The binder covered a mixed surface on its target, a domain of unknown function from Eubacteriales, based on an E. rectale gene description. Strands offered aromatic and aliphatic side chains, while neighbouring helices and loops added charged groups and further hydrophobic patches.

Target sequence: MEKAVDFTRLEKNIIEVIQEEQIKLGYRSELIRLYYPITSLNRFFHTDAAEKEMSELLAEFSKKTVQTLGGVEISNKGERFCIAIPPSGVDYVHEHTNGSEFIASFIETIGKHGCTIDELLQQFHRYSDHVHVERTTHGEFDYLVYFEDGVPDDYRYCITDEGCHLIYHRFTPEDYEDFQL

Starting minibinder, 92 residues: SKRNYSPAFRDRANNNFGIAEDYMEELREEVPDDPEAQEIIQQILDVVASDDDLLDRLIRLDRLYYRLRDRLAGNPEIAAELQDLIKRPAMV

Predicted complex (target, then binder):
């Protein structure tokens, strides 16, 4: 008995990535390109496909997800695949996403030329009276910042002060603990 | 010492690396007479291709994006595109 390939795991992943990108960068009705190595795609599909078979699976995926993703276009360079989501799919995701005012404010602030840590921390304090700020002297980060009560979110914001700009990465609490940062 | 990255984090990192590689391969053809930009572009491609720690690669990529944007600030269209890449930090 042959089992049908389940496309829903990849579809959900794509939607979540687009949702997070829209929250962080703002909504734009523009094509988005996402990249997946063949090993990730095989994990999503529970297959062991080589490049040609994977291209055929992704062509079927595109047809099966036209109502949500709008007919994605597939290309590859060796074992790395590119999935291009058209503006209609990006619009669909936007219409079904709740925005986050904090992360939008955070991204706008950190993106300004010469943003200081004090300016960035002001954005956290605008959204909560319960902000944890910690200087760290280990790893790649200078600061750990998060909302102590998980409102508006429970991410761990790890910030590096490069002098003329700040770099950040954020992690779920589980990933932060697992990464031993 | 050793970091165990979740599949979700690995997928997001690989997306960032794919974006970087695709954009840098196009950009190198648009600034052929700028040796300093070419060197930064090649450093980005080397980071993407390396087998170094995933988070270290992402942080190094961000630093290189800033250097490249500053180098190419005289081209507003390219600088704006690089600013979009800078806003797109790695995440899980």
């Amino acid at each position: 008995m042959e089992k049908a390939v389940d496309f829903t795991r990849l579809e959900k992943n794509i939607i979540e990535v687009i949702q997070e990108e829209q929250i962080k960068l703002g909504y734009r009705s523009e094509l988005i390109r996402l990249y997946y190595p063949i090993t990730s795609l095989n994990r999503f599909f529970h297959t062991d496909a080589a490049e040609k078979e994977m291209s055929e699976l992704l062509a079927e995926f595109s047809k099966k997800t036209v109502q949500t993703l709008g007919g994605v276009e597939i290309s590859n360079k060796g074992e790395r695949f590119c999935i291009a989501i058209p503006p209609s799919g990006v619009d669909y995701v936007h219409e079904h996403t709740n925005g986050s005012e904090f992360i939008a404010s955070f991204i706008e602030t950190i993106g300004k030329h010469g943003c200081t840590i004090d300016e960035l921390l002001q954005q956290f304090h605008r959204y909560s009276d319960h902000v944890h700020v910690e200087r760290t002297t280990h790893g790649e980060f200078d600061y750990l910042v998060y909302f102590e009560d998980g409102v508006p979110d429970d991410y761990r914001y790890c910030i590096t002060d490069e002098g003329c700009h700040l770099i950040y990465h954020r992690f779920t609490p589980e990933d932060y603990e697992d990464f031993q940062l | 010492s050793k970091r165990n990255y979740s599949p979700a984090f690995r997928d997001r990192a690989n997306n960032n690396f794919g974006i970087a590689e695709d954009y840098m391969e196009e950009l190198r053809e648009e600034v052929p007479d700028d040796p300093e930009a070419q060197e930064i572009i090649q450093q980005i491609l080397d980071v993407v291709a390396s087998d170094d720690d995933l988070l270290d690669r992402l942080i190094r990529l961000d630093r290189l994006y800033y250097r490249l944007r500053d180098r190419l600030a005289g081209n507003p269209e390219i600088a704006a595109e690089l600013q979009d890449l800078i806003k797109r930090p790695a995440m899980v």

Binder helix 1 lay against the target's Tyr35, Pro37 and Arg43, helix 3 against its Phe141, Ile167 and His169, and helix 4 against its Glu21 and Leu25. All structures and outcomes here were computed, and none was tested experimentally. Each mutant was compared with the reference, the best design up to that point.

## Mutant 1: position 11

Glutamine went in place of Asp11, a helix 1 residue that hydrogen-bonded to target Ser40 and formed a salt bridge with target Arg43. Computed binding went down sharply. The glutamine instead contacted the target's Tyr36 and Tyr35 backbone, suggesting that a longer, neutral side chain could not serve the original site.

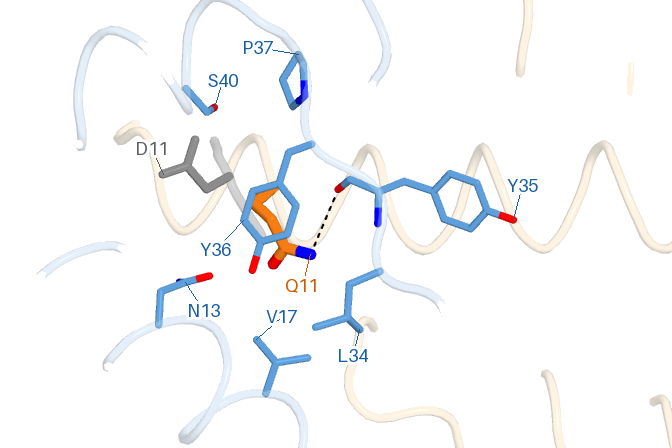
Glutamine (orange) in place of Asp11 (gray), with target residues including Tyr35, Tyr36 and Ser40 in blue. Each close-up shows one of several predicted models, with close polar atoms joined by dashes; the text goes by what most predictions agree on, which may be fewer bonds.

## Mutant 2: positions 14 and 62

This mutant had isoleucine in place of Asn14, which rested on target Pro37, and tyrosine in place of Asp62, which met target Ile167 from helix 3. It ranked far worse. The isoleucine stayed on Pro37 and the tyrosine lay against target His169. These contacts did not explain the drop or single out either mutation.

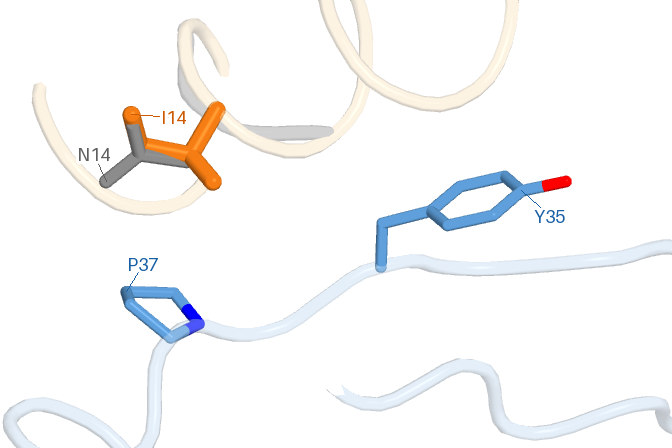
Isoleucine in place of Asn14, near target Tyr35 and Pro37.

## Mutant 3: position 55

Helix 3 received phenylalanine in place of Leu55, which touched target Phe141, His169 and Phe171. The mutation was predicted to be tolerated, but was not kept. The ring met target Glu140 and His169 while binder Ile59 lost packing, so extra bulk apparently just redistributed the contacts.

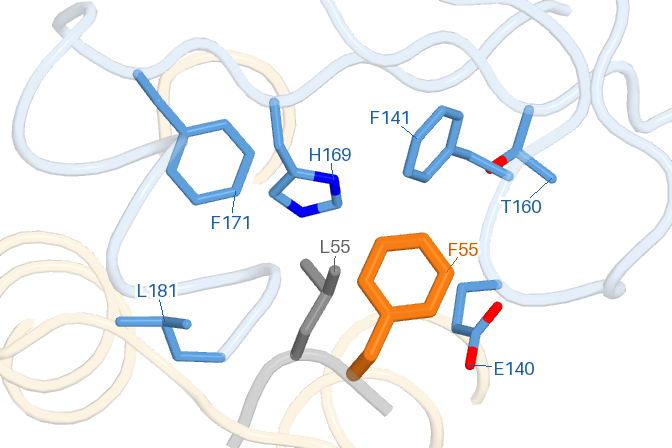
Phenylalanine in place of Leu55, near target Glu140, Phe141, His169 and Phe171.

## Mutant 4: positions 11 and 18

Asparagine in place of Asp11, the partner of target Ser40 and Arg43, came with proline in place of Gly18, which grazed target Tyr35 and Arg80. The pair was predicted to be severely damaging. The binder could not be placed reliably. Proline may have distorted helix 1, although the lost charge could also have contributed.

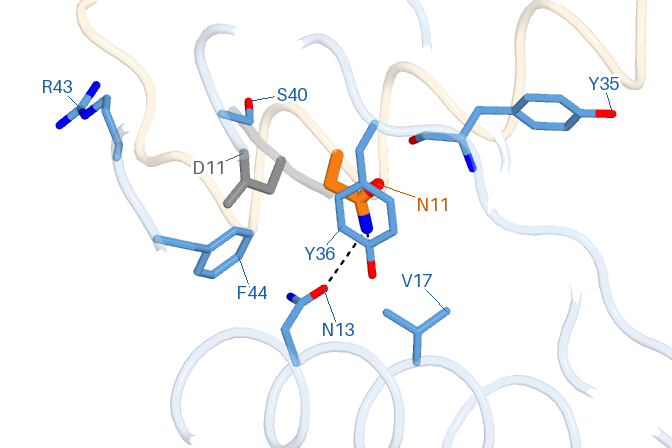
Asparagine in place of Asp11, with target Ser40, Arg43 and Phe44.

## Mutant 5: positions 56 and 88

Asparagine went in place of Asp56, near the like-charged target Glu140, and glutamine in place of Arg88, which paired with target Glu21 and leaned on target Leu25. The mutant ranked far lower. The asparagine hydrogen-bonded to the Glu140 backbone, but the glutamine hardly reached Glu21, and the binder shifted, losing salt bridges to target Glu20 and Arg28. The arginine may have anchored helix 4, though its mutation was not tested alone.

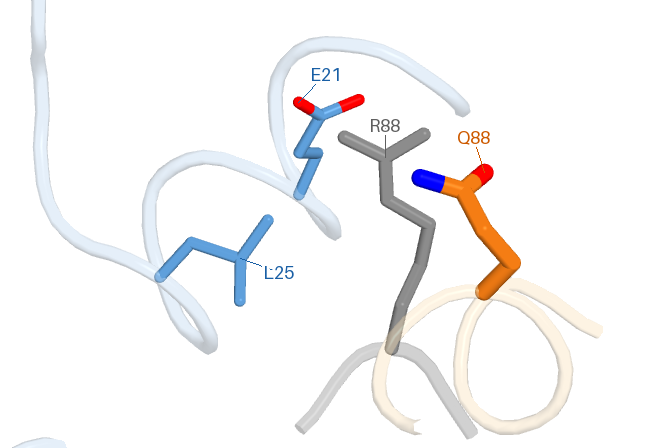
Glutamine in place of Arg88, beside target Glu21 and Leu25.

## Mutant 6: position 66

Arginine stood in place of Tyr66, which had contacted the target's His165, Ile167 and Leu166 backbone from helix 3. Computed binding barely changed, and the reference stayed. The arginine found no stable partner, and the binder moved, gaining contacts with target Arg43 and Leu25 that perhaps compensated.

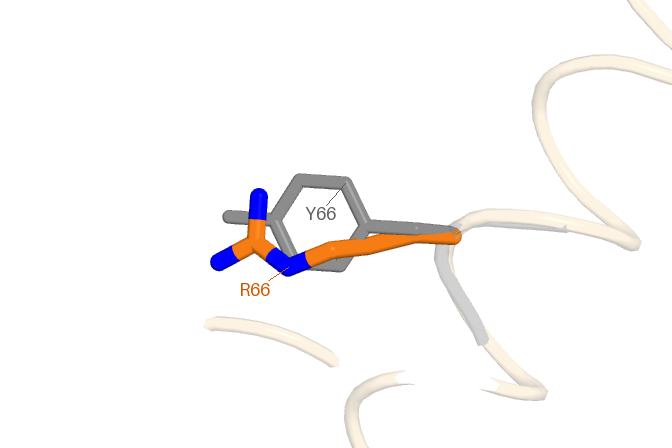
Arginine in place of Tyr66, with the old binder overlaid on the new pose and no target residue near enough to show.

## Mutant 7: position 14

Helix 1 received phenylalanine in place of Asn14, the neighbour of target Pro37. This mutant ranked better and became the reference. The ring also lay on Pro37, and binder Arg3 and Pro7 gained contacts with target Phe179 and Arg43, respectively. Aromatic faces stack well on proline, which plausibly explained the gain.

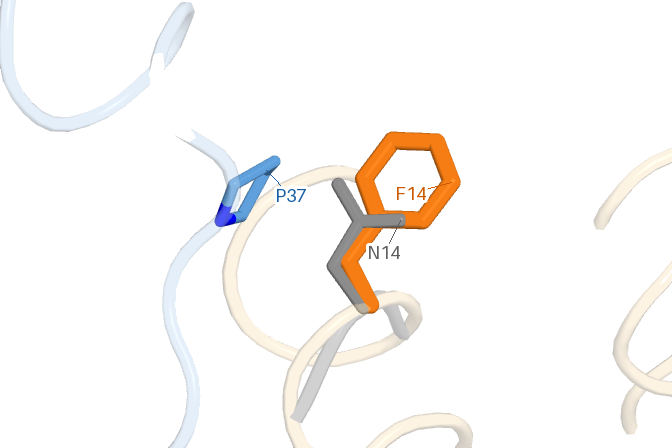
Phenylalanine in place of Asn14, beside target Pro37.

## Mutant 8: positions 14 and 55

Tryptophan went in place of Phe14, on target Pro37, and tyrosine in place of Leu55, which now touched target Phe171. Computed binding went down. The tryptophan remained on Pro37, and the tyrosine reached target Glu140, His169, Phe171 and Phe179. Binder Tyr5 and Phe9 lost hold of Phe179, hinting at crowding, but either mutation could have been responsible.

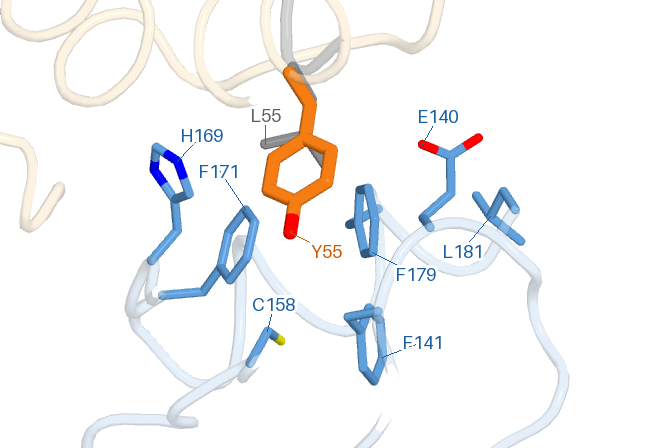
Tyrosine in place of Leu55, among target Glu140, His169, Phe171 and Phe179.

## Mutant 9: positions 25 and 63

Glutamine in place of Glu25, salt-bridged to target Lys77, accompanied lysine in place of Arg63, which paired with target Glu162 and touched target Ile167. The mutant ranked about level and was set aside. The lysine kept both partners and added a salt bridge to target Glu140, while the glutamine made no lasting contact. Either the Lys77 bridge mattered little or the effects cancelled.

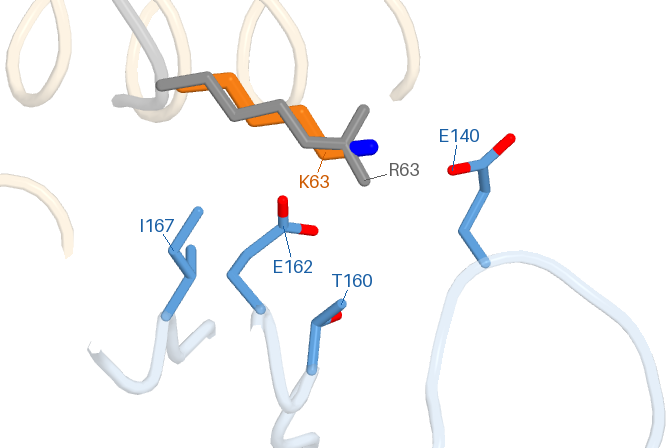
Lysine in place of Arg63, near target Glu140, Glu162 and Ile167.

## Mutant 10: position 91

The binder's C-terminal tail received phenylalanine in place of Met91, which rested against target His169. Computed binding held about steady, leaving the reference unchanged. The ring met the same histidine and seemed merely to do the methionine's job.

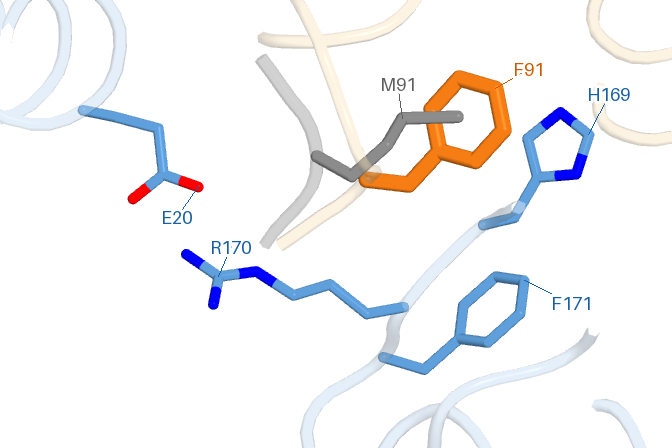
Phenylalanine in place of Met91, near target His169, Arg170 and Phe171.

## Mutant 11: positions 89 and 91

Asparagine went in place of Pro89, a helix 4 residue that brushed target Glu20 and Lys24, together with phenylalanine in place of Met91, on target His169. Computed binding went up greatly, and this became the reference.

The asparagine only skimmed His169, but the backbone of binder Phe91 hydrogen-bonded to target His169 and the target Arg170 backbone, while its ring lay against His169 and Phe171. Since the phenylalanine alone had changed little, the mutation at 89 was needed. Removing proline probably freed the tail to pair with the target strand. Whether asparagine alone would have sufficed was untested.

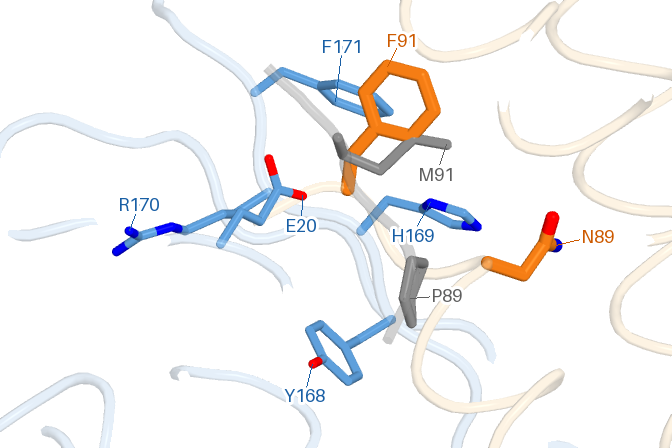
Phenylalanine in place of Met91 and asparagine in place of Pro89, near target Tyr168, His169, Arg170 and Phe171.

## Mutant 12: position 56

Helix 3 received alanine in place of Asp56, whose charge sat near that of target Glu140. The mutation was predicted to be tolerated and was not carried forward. The alanine scarcely met Glu140, so any repulsion it relieved was probably minor.

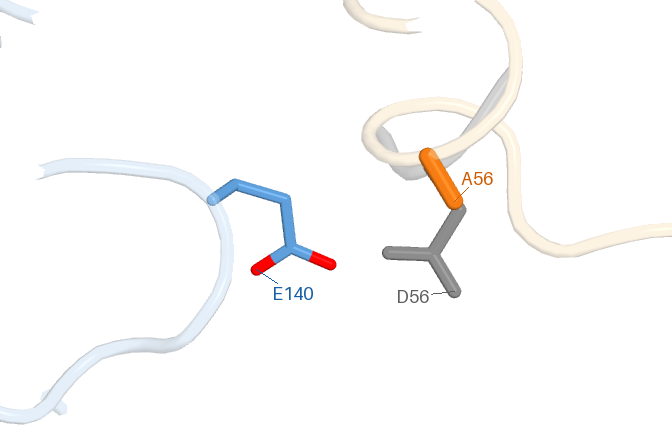
Alanine in place of Asp56, beside target Glu140.

## Mutant 13: position 11

Asparagine went in place of Asp11, which still engaged target Ser40 and Arg43. The mutant ranked lower. The asparagine hydrogen-bonded to both and touched target Phe44, but formed no salt bridge. With side-chain size nearly unchanged, the missing charge was the likely cause.

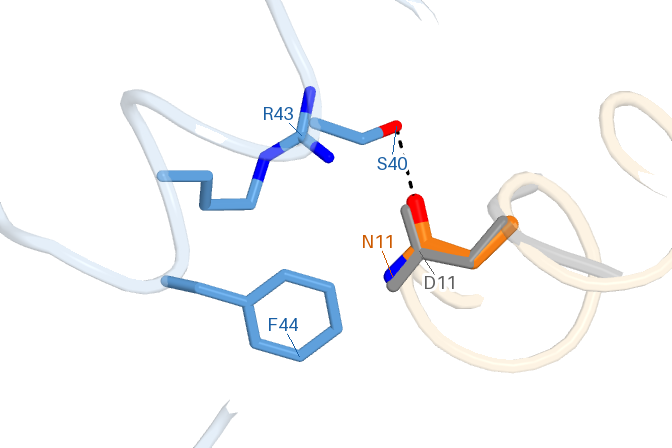
Asparagine in place of Asp11, near target Ser40, Arg43 and Phe44.

## Mutant 14: positions 3 and 91

This mutant had lysine in place of Arg3, a loop residue contacting target Glu140 and Phe179, and isoleucine in place of Phe91, which engaged target His169, Arg170 and Phe171. It ranked about the same and was not kept. The lysine retained only packing against Phe179. The isoleucine lost the ring's contacts but preserved the backbone hydrogen bonds, suggesting that these mattered more.

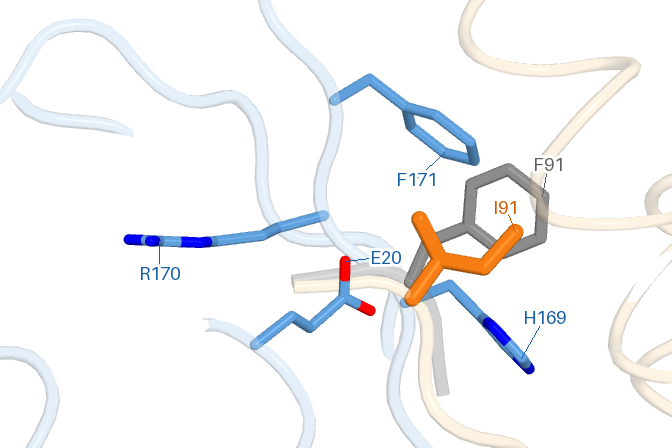
Isoleucine in place of Phe91, near target His169, Arg170 and Phe171.

## Mutant 15: positions 5 and 89

Phenylalanine in place of Tyr5, a loop residue lying on target Phe179, came with tyrosine in place of Asn89, which lightly touched target His169. Together they were predicted to be damaging. The phenylalanine stayed on Phe179, while the new tyrosine pressed against His169 and binder Phe91 lost its backbone hydrogen bond to that histidine. Bulk at 89 may have disturbed the tail, though neither mutation was isolated.

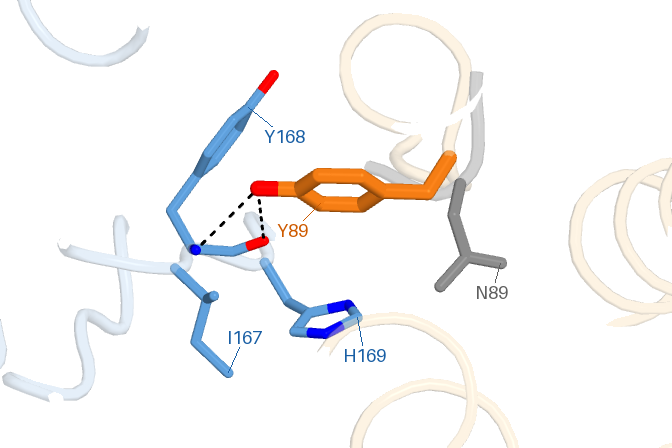
Tyrosine in place of Asn89, near target Ile167, Tyr168 and His169.

## The resulting design and what the predictions favored

Mutant 11 was the best overall, carrying phenylalanine in place of Asn14, asparagine in place of Pro89 and phenylalanine in place of Met91. It ranked far better than the starting design, with a confidently predicted interface.

Final sequence: SKRNYSPAFRDRAFNNFGIAEDYMEELREEVPDDPEAQEIIQQILDVVASDDDLLDRLIRLDRLYYRLRDRLAGNPEIAAELQDLIKRNAFV

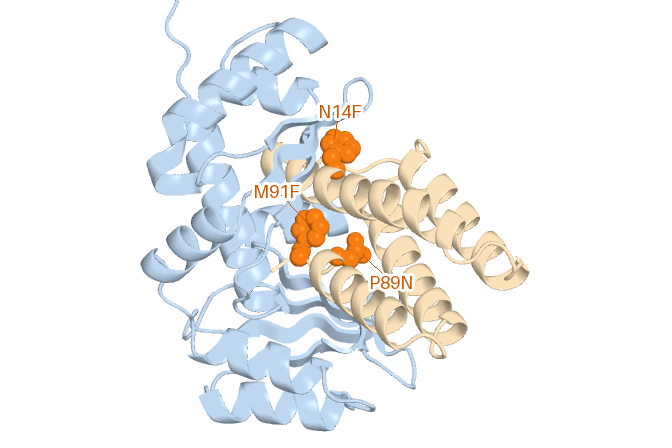
The final complex, with the target pale blue, the binder pale orange and side chains that differ from the start as orange spheres.

The predictions favored a short, acidic side chain at binder position 11, facing target Ser40 and Arg43, and phenylalanine at 14, over target Pro37. They also favored a tail able to hydrogen-bond through its backbone to target His169 and Arg170, achieved with asparagine at 89 and a hydrophobic residue, phenylalanine or isoleucine, at 91. Arginine at 88, opposite target Glu21, appeared worth keeping, on less direct evidence. Binder positions 3, 25, 55, 56, 63 and 66 each accepted a substitution without gain.

The clearest thing to avoid was a neutral amide at binder position 11, and proline at 89 appeared to hold the tail back. Proline at 18, isoleucine or tryptophan at 14, glutamine at 88 and tyrosine at 55, 62 or 89 were suspect too, though each was disfavored only alongside another mutation.